The surface this binder covers is mostly helical, a patch of aromatic side chains and glycines bordered by charged residues. It belongs to a bacterial protein described as a thiamine pyrophosphate enzyme N-terminal TPP-binding domain-containing protein.

Target sequence: MKAEKAQLVIQGLKEAGVDFAAGVPDAQFIEVYKMLAEDRDIHYVGAANEAEATGIGFGAWFGGKKPALILATSGLLVATYHLARINLLHEVPVLVVIPYRGDIGDPRWMGLYKKTTEPGLNAMDIPYRIVSRSEDIVRTIKDCNKSARAWLKPVAVLLNEEALW

The starting design is a minibinder of 77 residues: SVLRRRRREVRSRRLKRVLRELEELMEERGLEDWEIYYVDTFPETDEDGDWFVFEVLLVSEDGRTRVLTVRVPASLN

A model of the two together, with the target as the first chain:
Amino acid sequence: MKAEKAQLVIQGLKEAGVDFAAGVPDAQFIEVYKMLAEDRDIHYVGAANEAEATGIGFGAWFGGKKPALILATSGLLVATYHLARINLLHEVPVLVVIPYRGDIGDPRWMGLYKKTTEPGLNAMDIPYRIVSRSEDIVRTIKDCNKSARAWLKPVAVLLNEEALW
Amino acid sequence: SVLRRRRREVRSRRLKRVLRELEELMEERGLEDWEIYYVDTFPETDEDGDWFVFEVLLVSEDGRTRVLTVRVPASLN
Repeated sequence: MKAEKAQLVIQGLKEAGVDFAAGVPDAQFIEVYKMLAEDRDIHYVGAANEAEATGIGFGAWFGGKKPALILATSGLLVATYHLARINLLHEVPVLVVIPYRGDIGDPRWMGLYKKTTEPGLNAMDIPYRIVSRSEDIVRTIKDCNKSARAWLKPVAVLLNEEALW
Repeated sequence: SVLRRRRREVRSRRLKRVLRELEELMEERGLEDWEIYYVDTFPETDEDGDWFVFEVLLVSEDGRTRVLTVRVPASLN
């Protein structure tokens, strides 16, 4: 991804009022994680896996923070049960931000992400938005976080490759 | 308190009780200034019924840790 697009993700998180982030570093978001590690306004915690990241976000929420989960495309699959058991079951908001792979032009094995990501989100009734243009990054993050807080549930932002390059 | 503020923001009666009991337990143990780092929750069934167990990991400024446990009836909505 380009650093200027990662900066838009950070800007969106800050403007949404996110002050805490948990995640597992991922190559598709390398610039985002580098910026989070150095950011003075968003406290970032790296987890061993995405289920743990969900629990760290839940703990931060208990402690008065406004968390976001910053995950890989596959990380949403890993976090699914914890998102259901924690955030969906107990009606606790969280913003989830992922790079969305598995589309035309990606390696064939990444097709599993297109096959599983949106159907999984729909099966759990997790609202989401797909972002294909860089100019929509900040507004979409803000809107999704606002809806997560209003609906008391996870809401996901799926960033297509064309928005990040 | 942060937990009292969160209690006003949640819809779930289960979570309202968890937040209240956690606040009380932290005060009883002198842990009200510790950071809530991680929370896990899972269902548990015993002879008295179905429960949700909340395991709360607390961390002090100097890196000490404590685990507190709060149980609430799963029937509580």

All structures here are computer models, and the effects on binding are predicted from their interfaces, not measured. Each step mutates the running best, which is the starting design until a variant improves on it.

Can Y38F with V39S be regarded as beneficial for engaging the target? No, the pair is predicted to be inconsequential, and it is not kept. On the binder's first strand, Phe38 meets the target's Glu52, Gly55 and Ile56 just as tyrosine does. Ser39 loses contact with the target's Gly59 but retains the backbone hydrogen bond to Gly55. Preserving these main interactions may explain the tolerance.

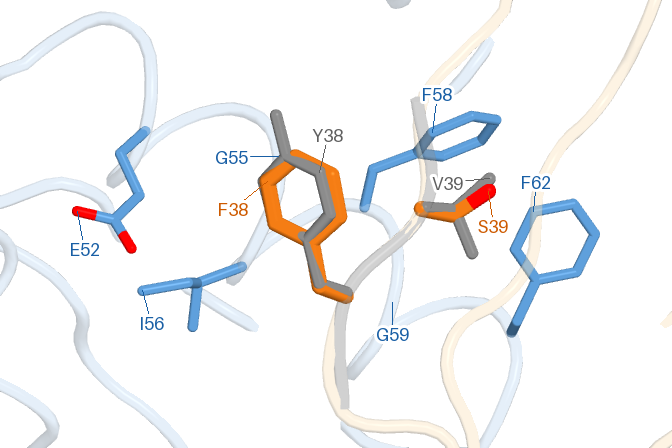
Y38F and V39S, with old side chains in gray, new ones in orange, and target residues including Gly55, Ile56 and Phe62 in blue. These views use one predicted model apiece and draw its polar contacts as dashes; the text follows the consensus of the predictions, so the two can differ.

Judge the L15F variant: does binding drop? Yes, it is predicted to drop sharply. Leu15, in the binder's second helix, rests against the target's Trp61 and His90. Phenylalanine also reaches Phe58, Phe62 and Val92, but the binder's Leu22 loses the target's Phe62. The ring may be crowding an already filled space.

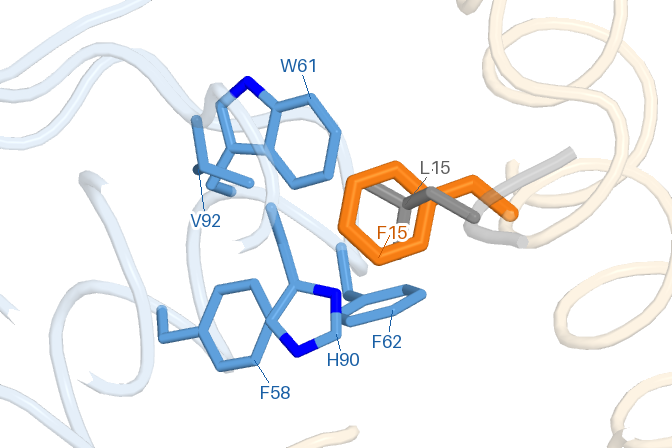
L15F among the target's Phe58, Trp61, Phe62, His90 and Val92.

What effect do R6N and S12F have on affinity? Predicted affinity decreases. Arg6, in the binder's first helix, hydrogen-bonds to the target backbone at Trp61 and Lys65, whereas the shorter asparagine reaches only Trp61. In the following loop, Phe12 settles against the target's His90 and Glu91, which serine only grazes, apparently without making up the difference.

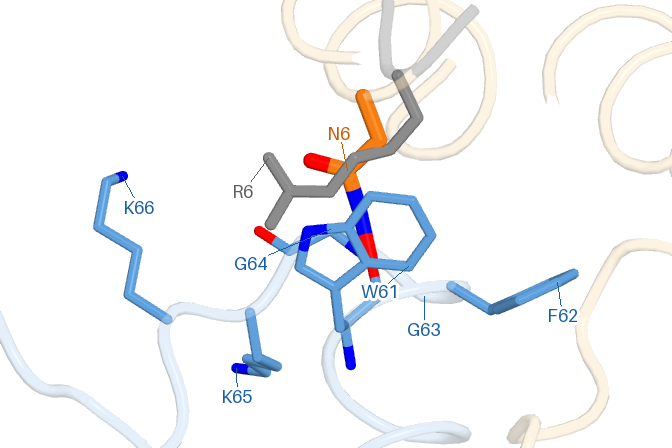
R6N beside the target stretch from Trp61 to Lys66.

Is R6L with E9V beneficial? No, it is computed to be detrimental. The binder's Leu6 touches the target's Trp61 and Phe62, but its hydrocarbon side chain cannot replace arginine's hydrogen bonds. Position 9 only brushes the target's Leu152 before and after, making the lost bonds the likelier cause.

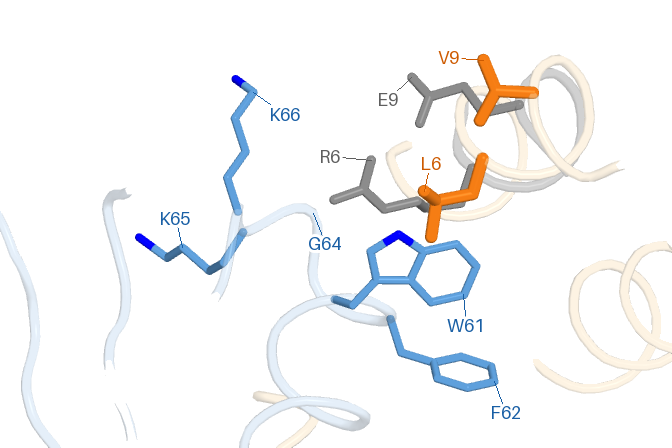
R6L and E9V with the target's Trp61, Phe62, Gly64 and Lys65.

Does binding drop with I36V? Yes, predicted binding drops. Ile36, on the binder's first strand, covers the target's Gly59, Phe62 and Gly63. Valine, one carbon smaller, no longer reaches Gly63. Glycine has no side chain to offer, so the binder probably has to supply the bulk for close packing.

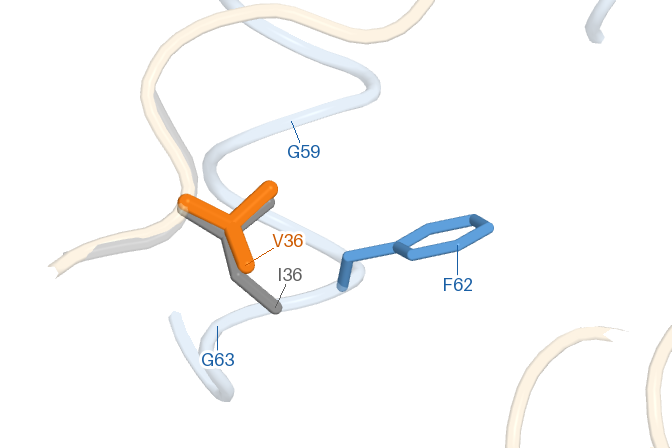
I36V against the target's Gly59, Phe62 and Gly63.

How do L19F and Y37F affect affinity? No discernible effect is predicted, so the running best stays. In the binder's second helix, Phe19 keeps leucine's contact with the target's Phe62 and adds Trp61. On the first strand, Phe37 still lies against the target's Val45 and Ile56, suggesting that the tyrosine hydroxyl is dispensable.

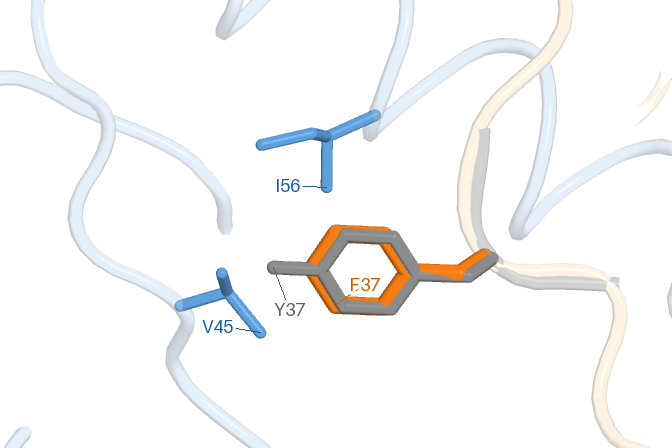
Y37F next to the target's Val45 and Ile56.

Can R5K with I36V be counted as helpful? No, the pair is predicted to be harmful. The binder's Arg5 skims the target's Gly64, and lysine makes no lasting contact. Val36 again falls short of the target's Gly63, and since that mutation is unfavorable alone, it could account for this outcome.

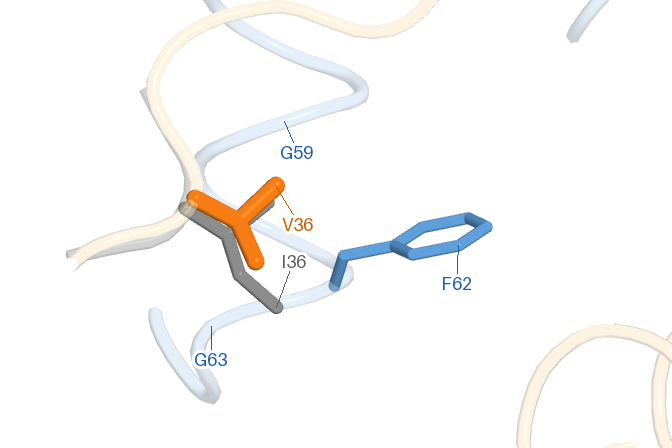
I36V facing the target's Gly59, Phe62 and Gly63.

Consider E9D with F52P: does binding fall? Yes, it falls in the prediction. Binder position 9 remains peripheral, but Phe52, on the binder's second strand, leans on the target's Leu89 and His90, and proline gives up both. The binder's Arg14 also loses its hydrogen bond to the Leu89 backbone. Lacking a backbone NH, proline may unsettle the strand too.

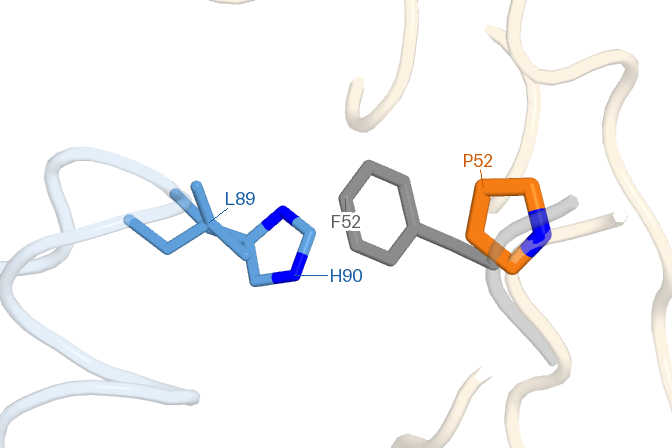
F52P near the target's Leu89 and His90.

What does V10W do to affinity? Modelled affinity decreases. Val10, in a binder loop, sits against the target's Trp61, and tryptophan extends to Phe62 as well. However, the binder's Arg6 loses its hold on Trp61, and its Val2 leaves the target's Gly63. The large ring seems to displace the first helix.

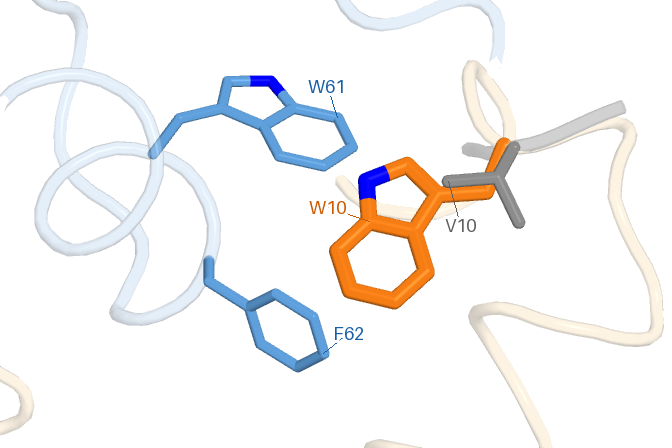
V10W beside the target's Trp61 and Phe62.

Is L19R beneficial for engaging the target? No, it is predicted to be strongly detrimental. Arginine still touches the target's Phe62, as leucine does, but the binder's Val39 and Phe54 lose that ring, and its Arg14 loses the bond to the target's Leu89. A charge plausibly disrupts this hydrophobic cluster.

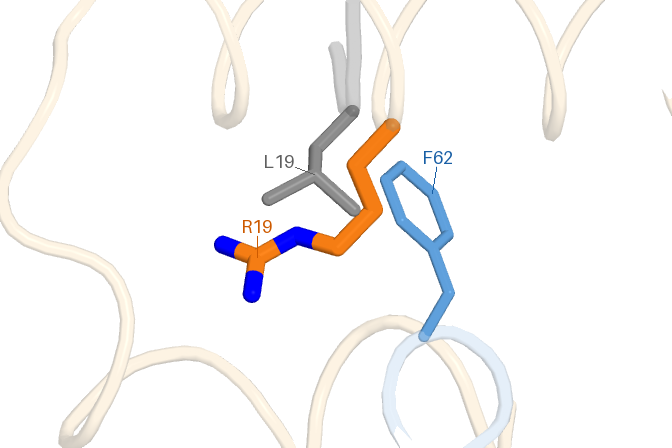
L19R against the target's Phe62.

Judge L19E with Y37W: does binding weaken? Yes, a large drop is predicted. The binder's Glu19 puts a charge beside the target's Phe62, while Trp37 on the binder keeps the target's Val45 but loses Ile56. The binder's Arg6 also lets go of the target's Trp61, although its Glu9 gains bonds to Trp61 and Arg149 there. Either mutation could be responsible.

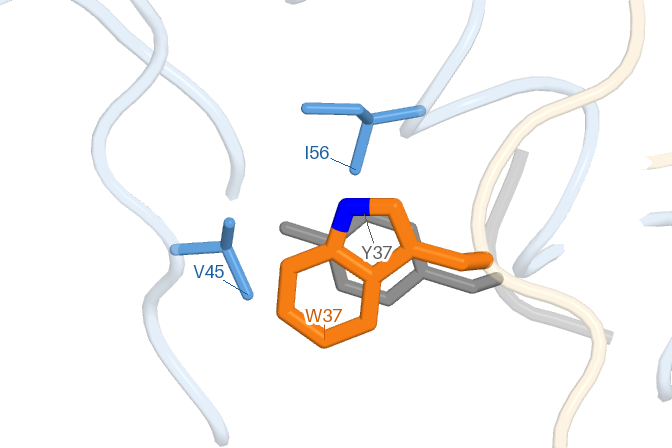
Y37W with the target's Val45 and Ile56.

How does affinity respond to V10F? It is expected to decrease. Phenylalanine adds the target's Phe62 to the existing Trp61 contact, but the binder's Val2 leaves the target's Gly63, and its Arg6 and Arg14 lose bonds to the target backbone at Lys65 and Leu89. Again, a ring here appears to cost its neighbors their contacts.

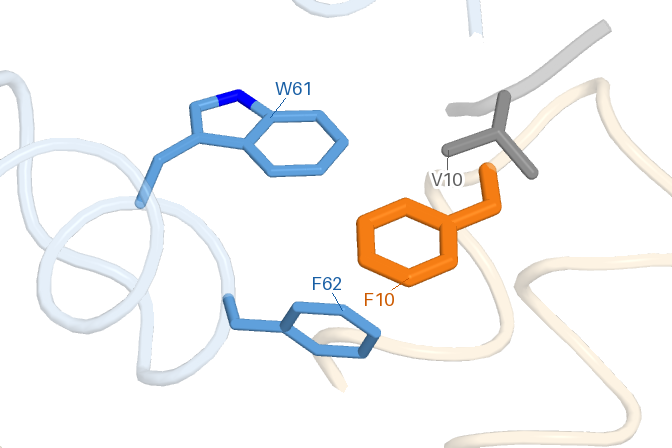
V10F beside the target's Trp61 and Phe62.

Can R6K with L19W be regarded as beneficial? No, it is computed to be highly detrimental. The binder's Lys6 keeps a positive charge but none of arginine's hydrogen bonds. Trp19 adds packing with the target's Trp61 and a bond to the Phe62 backbone, yet the binder's Phe54 loses Phe62. Lost anchoring and excess bulk may both contribute.

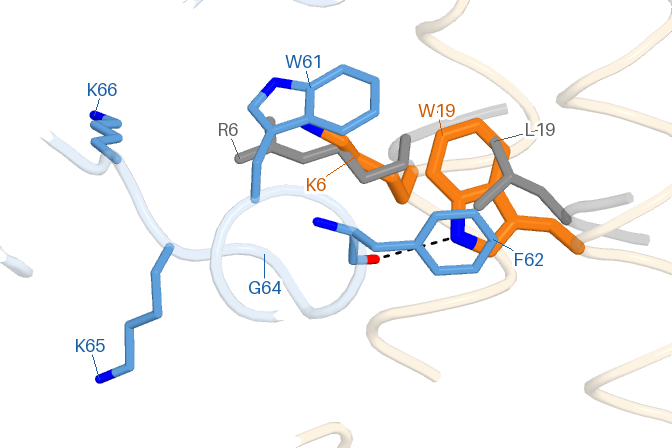
R6K and L19W around the target's Trp61, Phe62, Gly64 and Lys65.

Does binding drop in the F54L variant? Yes, modelled binding drops. From the binder's second strand, Phe54 spans the target's Phe58, Phe62 and His90, while leucine touches only Phe62. This aromatic cluster seems to need the reach of a ring.

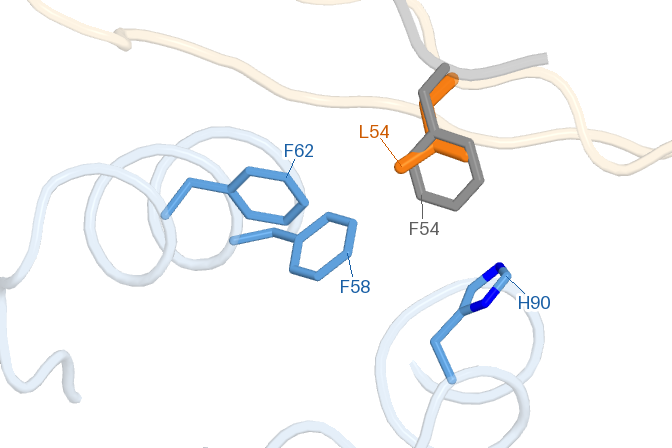
F54L among the target's Phe58, Phe62 and His90.

What is the effect of T41S on affinity? Predicted affinity increases greatly, and this variant becomes the running best. On the binder's first strand, Ser41 keeps threonine's backbone hydrogen bond to the target's Arg85 and adds a hydrogen bond to His90. Removing the methyl group may free the hydroxyl to face the histidine. Elsewhere, the binder's Leu19 gains contact with the target's Trp61.

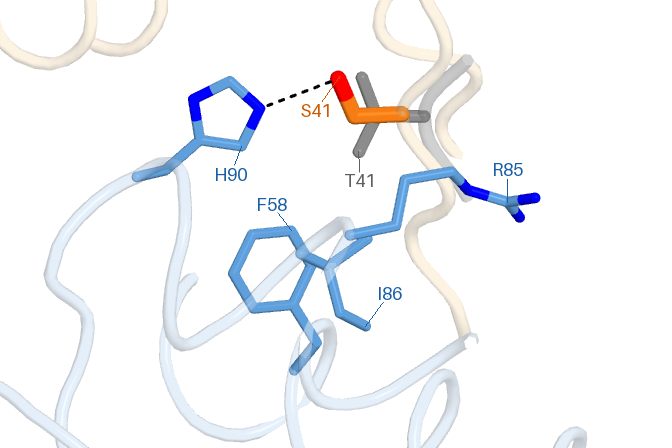
T41S with the target's Phe58, Arg85, Ile86 and His90.

Is adding L15M and F42R beneficial? Yes, a benefit is predicted, and both join T41S in the running best. The binder's Leu15, touching only the target's Trp61 at this stage, becomes a flexible methionine that meets Phe62 and His90. The binder's Arg42 lies along the target's Arg85, which phenylalanine hardly reaches. Arginines can stack, but their like charges also repel, and this step cannot show which mutation brings the gain.

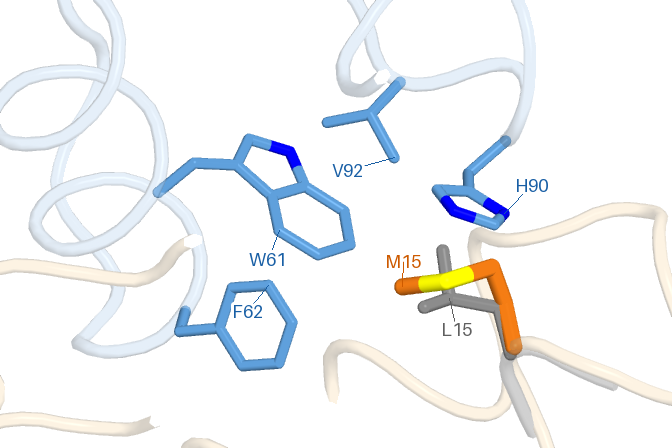
L15M among the target's Trp61, Phe62, His90 and Val92.

Judge V10W with F54Y: does binding drop? Yes, predicted binding drops steeply, and neither is kept. The binder's Trp10 spreads from the target's Trp61 to Glu91, Val92, Pro93 and Leu152, while the binder's Arg11 loses its Glu91 salt bridge and Leu152 contact. Tyr54 hydrogen-bonds to the target's His90 but leaves Phe58 and Phe62. The new contacts appear to be worth less than those they replace.

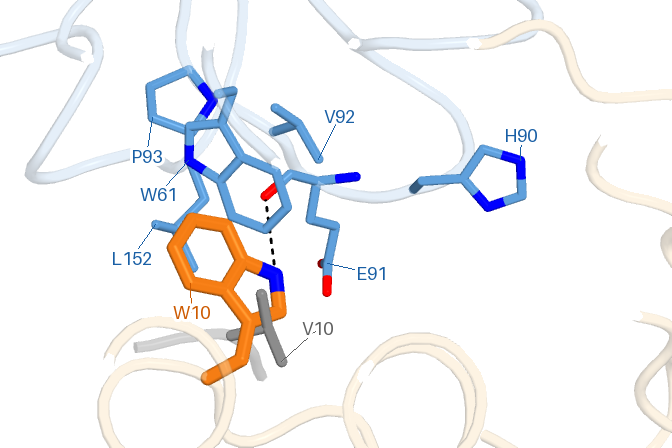
V10W with the target's Trp61, His90, Glu91, Val92, Pro93 and Leu152.

The best design overall carries L15M, T41S and F42R. Its interface is modelled with confidence, and it is predicted to bind far better than the start.

Final sequence: SVLRRRRREVRSRRMKRVLRELEELMEERGLEDWEIYYVDSRPETDEDGDWFVFEVLLVSEDGRTRVLTVRVPASLN

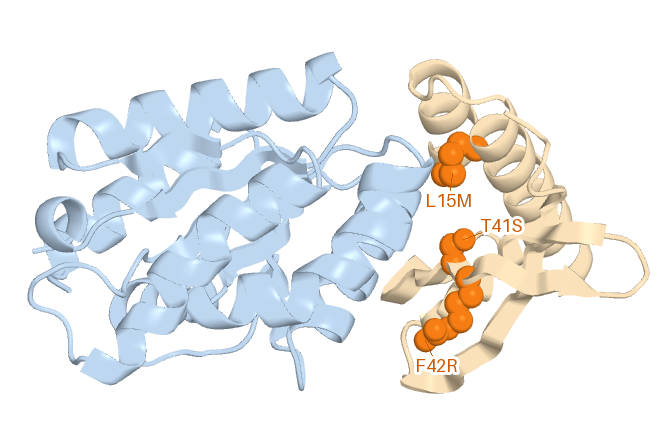
The final complex, with the target in pale blue, the binder in pale orange, and the side chains changed by L15M, T41S and F42R as orange spheres.

The predictions favor a binder that surrounds the target's Phe58, Trp61 and Phe62 with hydrophobic side chains of matching size. On the binder, that means a small valine at 10, methionine or leucine at 15, leucine or perhaps phenylalanine at 19, isoleucine at 36 and phenylalanine at 54. Its Phe52 covers the target's Leu89 and His90, while positions 37 and 38 appear to accept tyrosine or phenylalanine.

Around this core, the predictions favor well-placed polar groups, above all serine at binder position 41 for the target's His90, and probably arginine at 6 for the target backbone. The best design also retains salt bridges from its Arg11 and Asp40 to the target's Glu91 and Arg85, though neither binder residue is tested by mutation.

The changes to avoid are rings at binder positions 10 and 15, charge at 19, smaller side chains at 36 and 54, and probably proline at 52. On this surface, extra contacts tend not to improve predicted binding when they cost neighboring residues their own.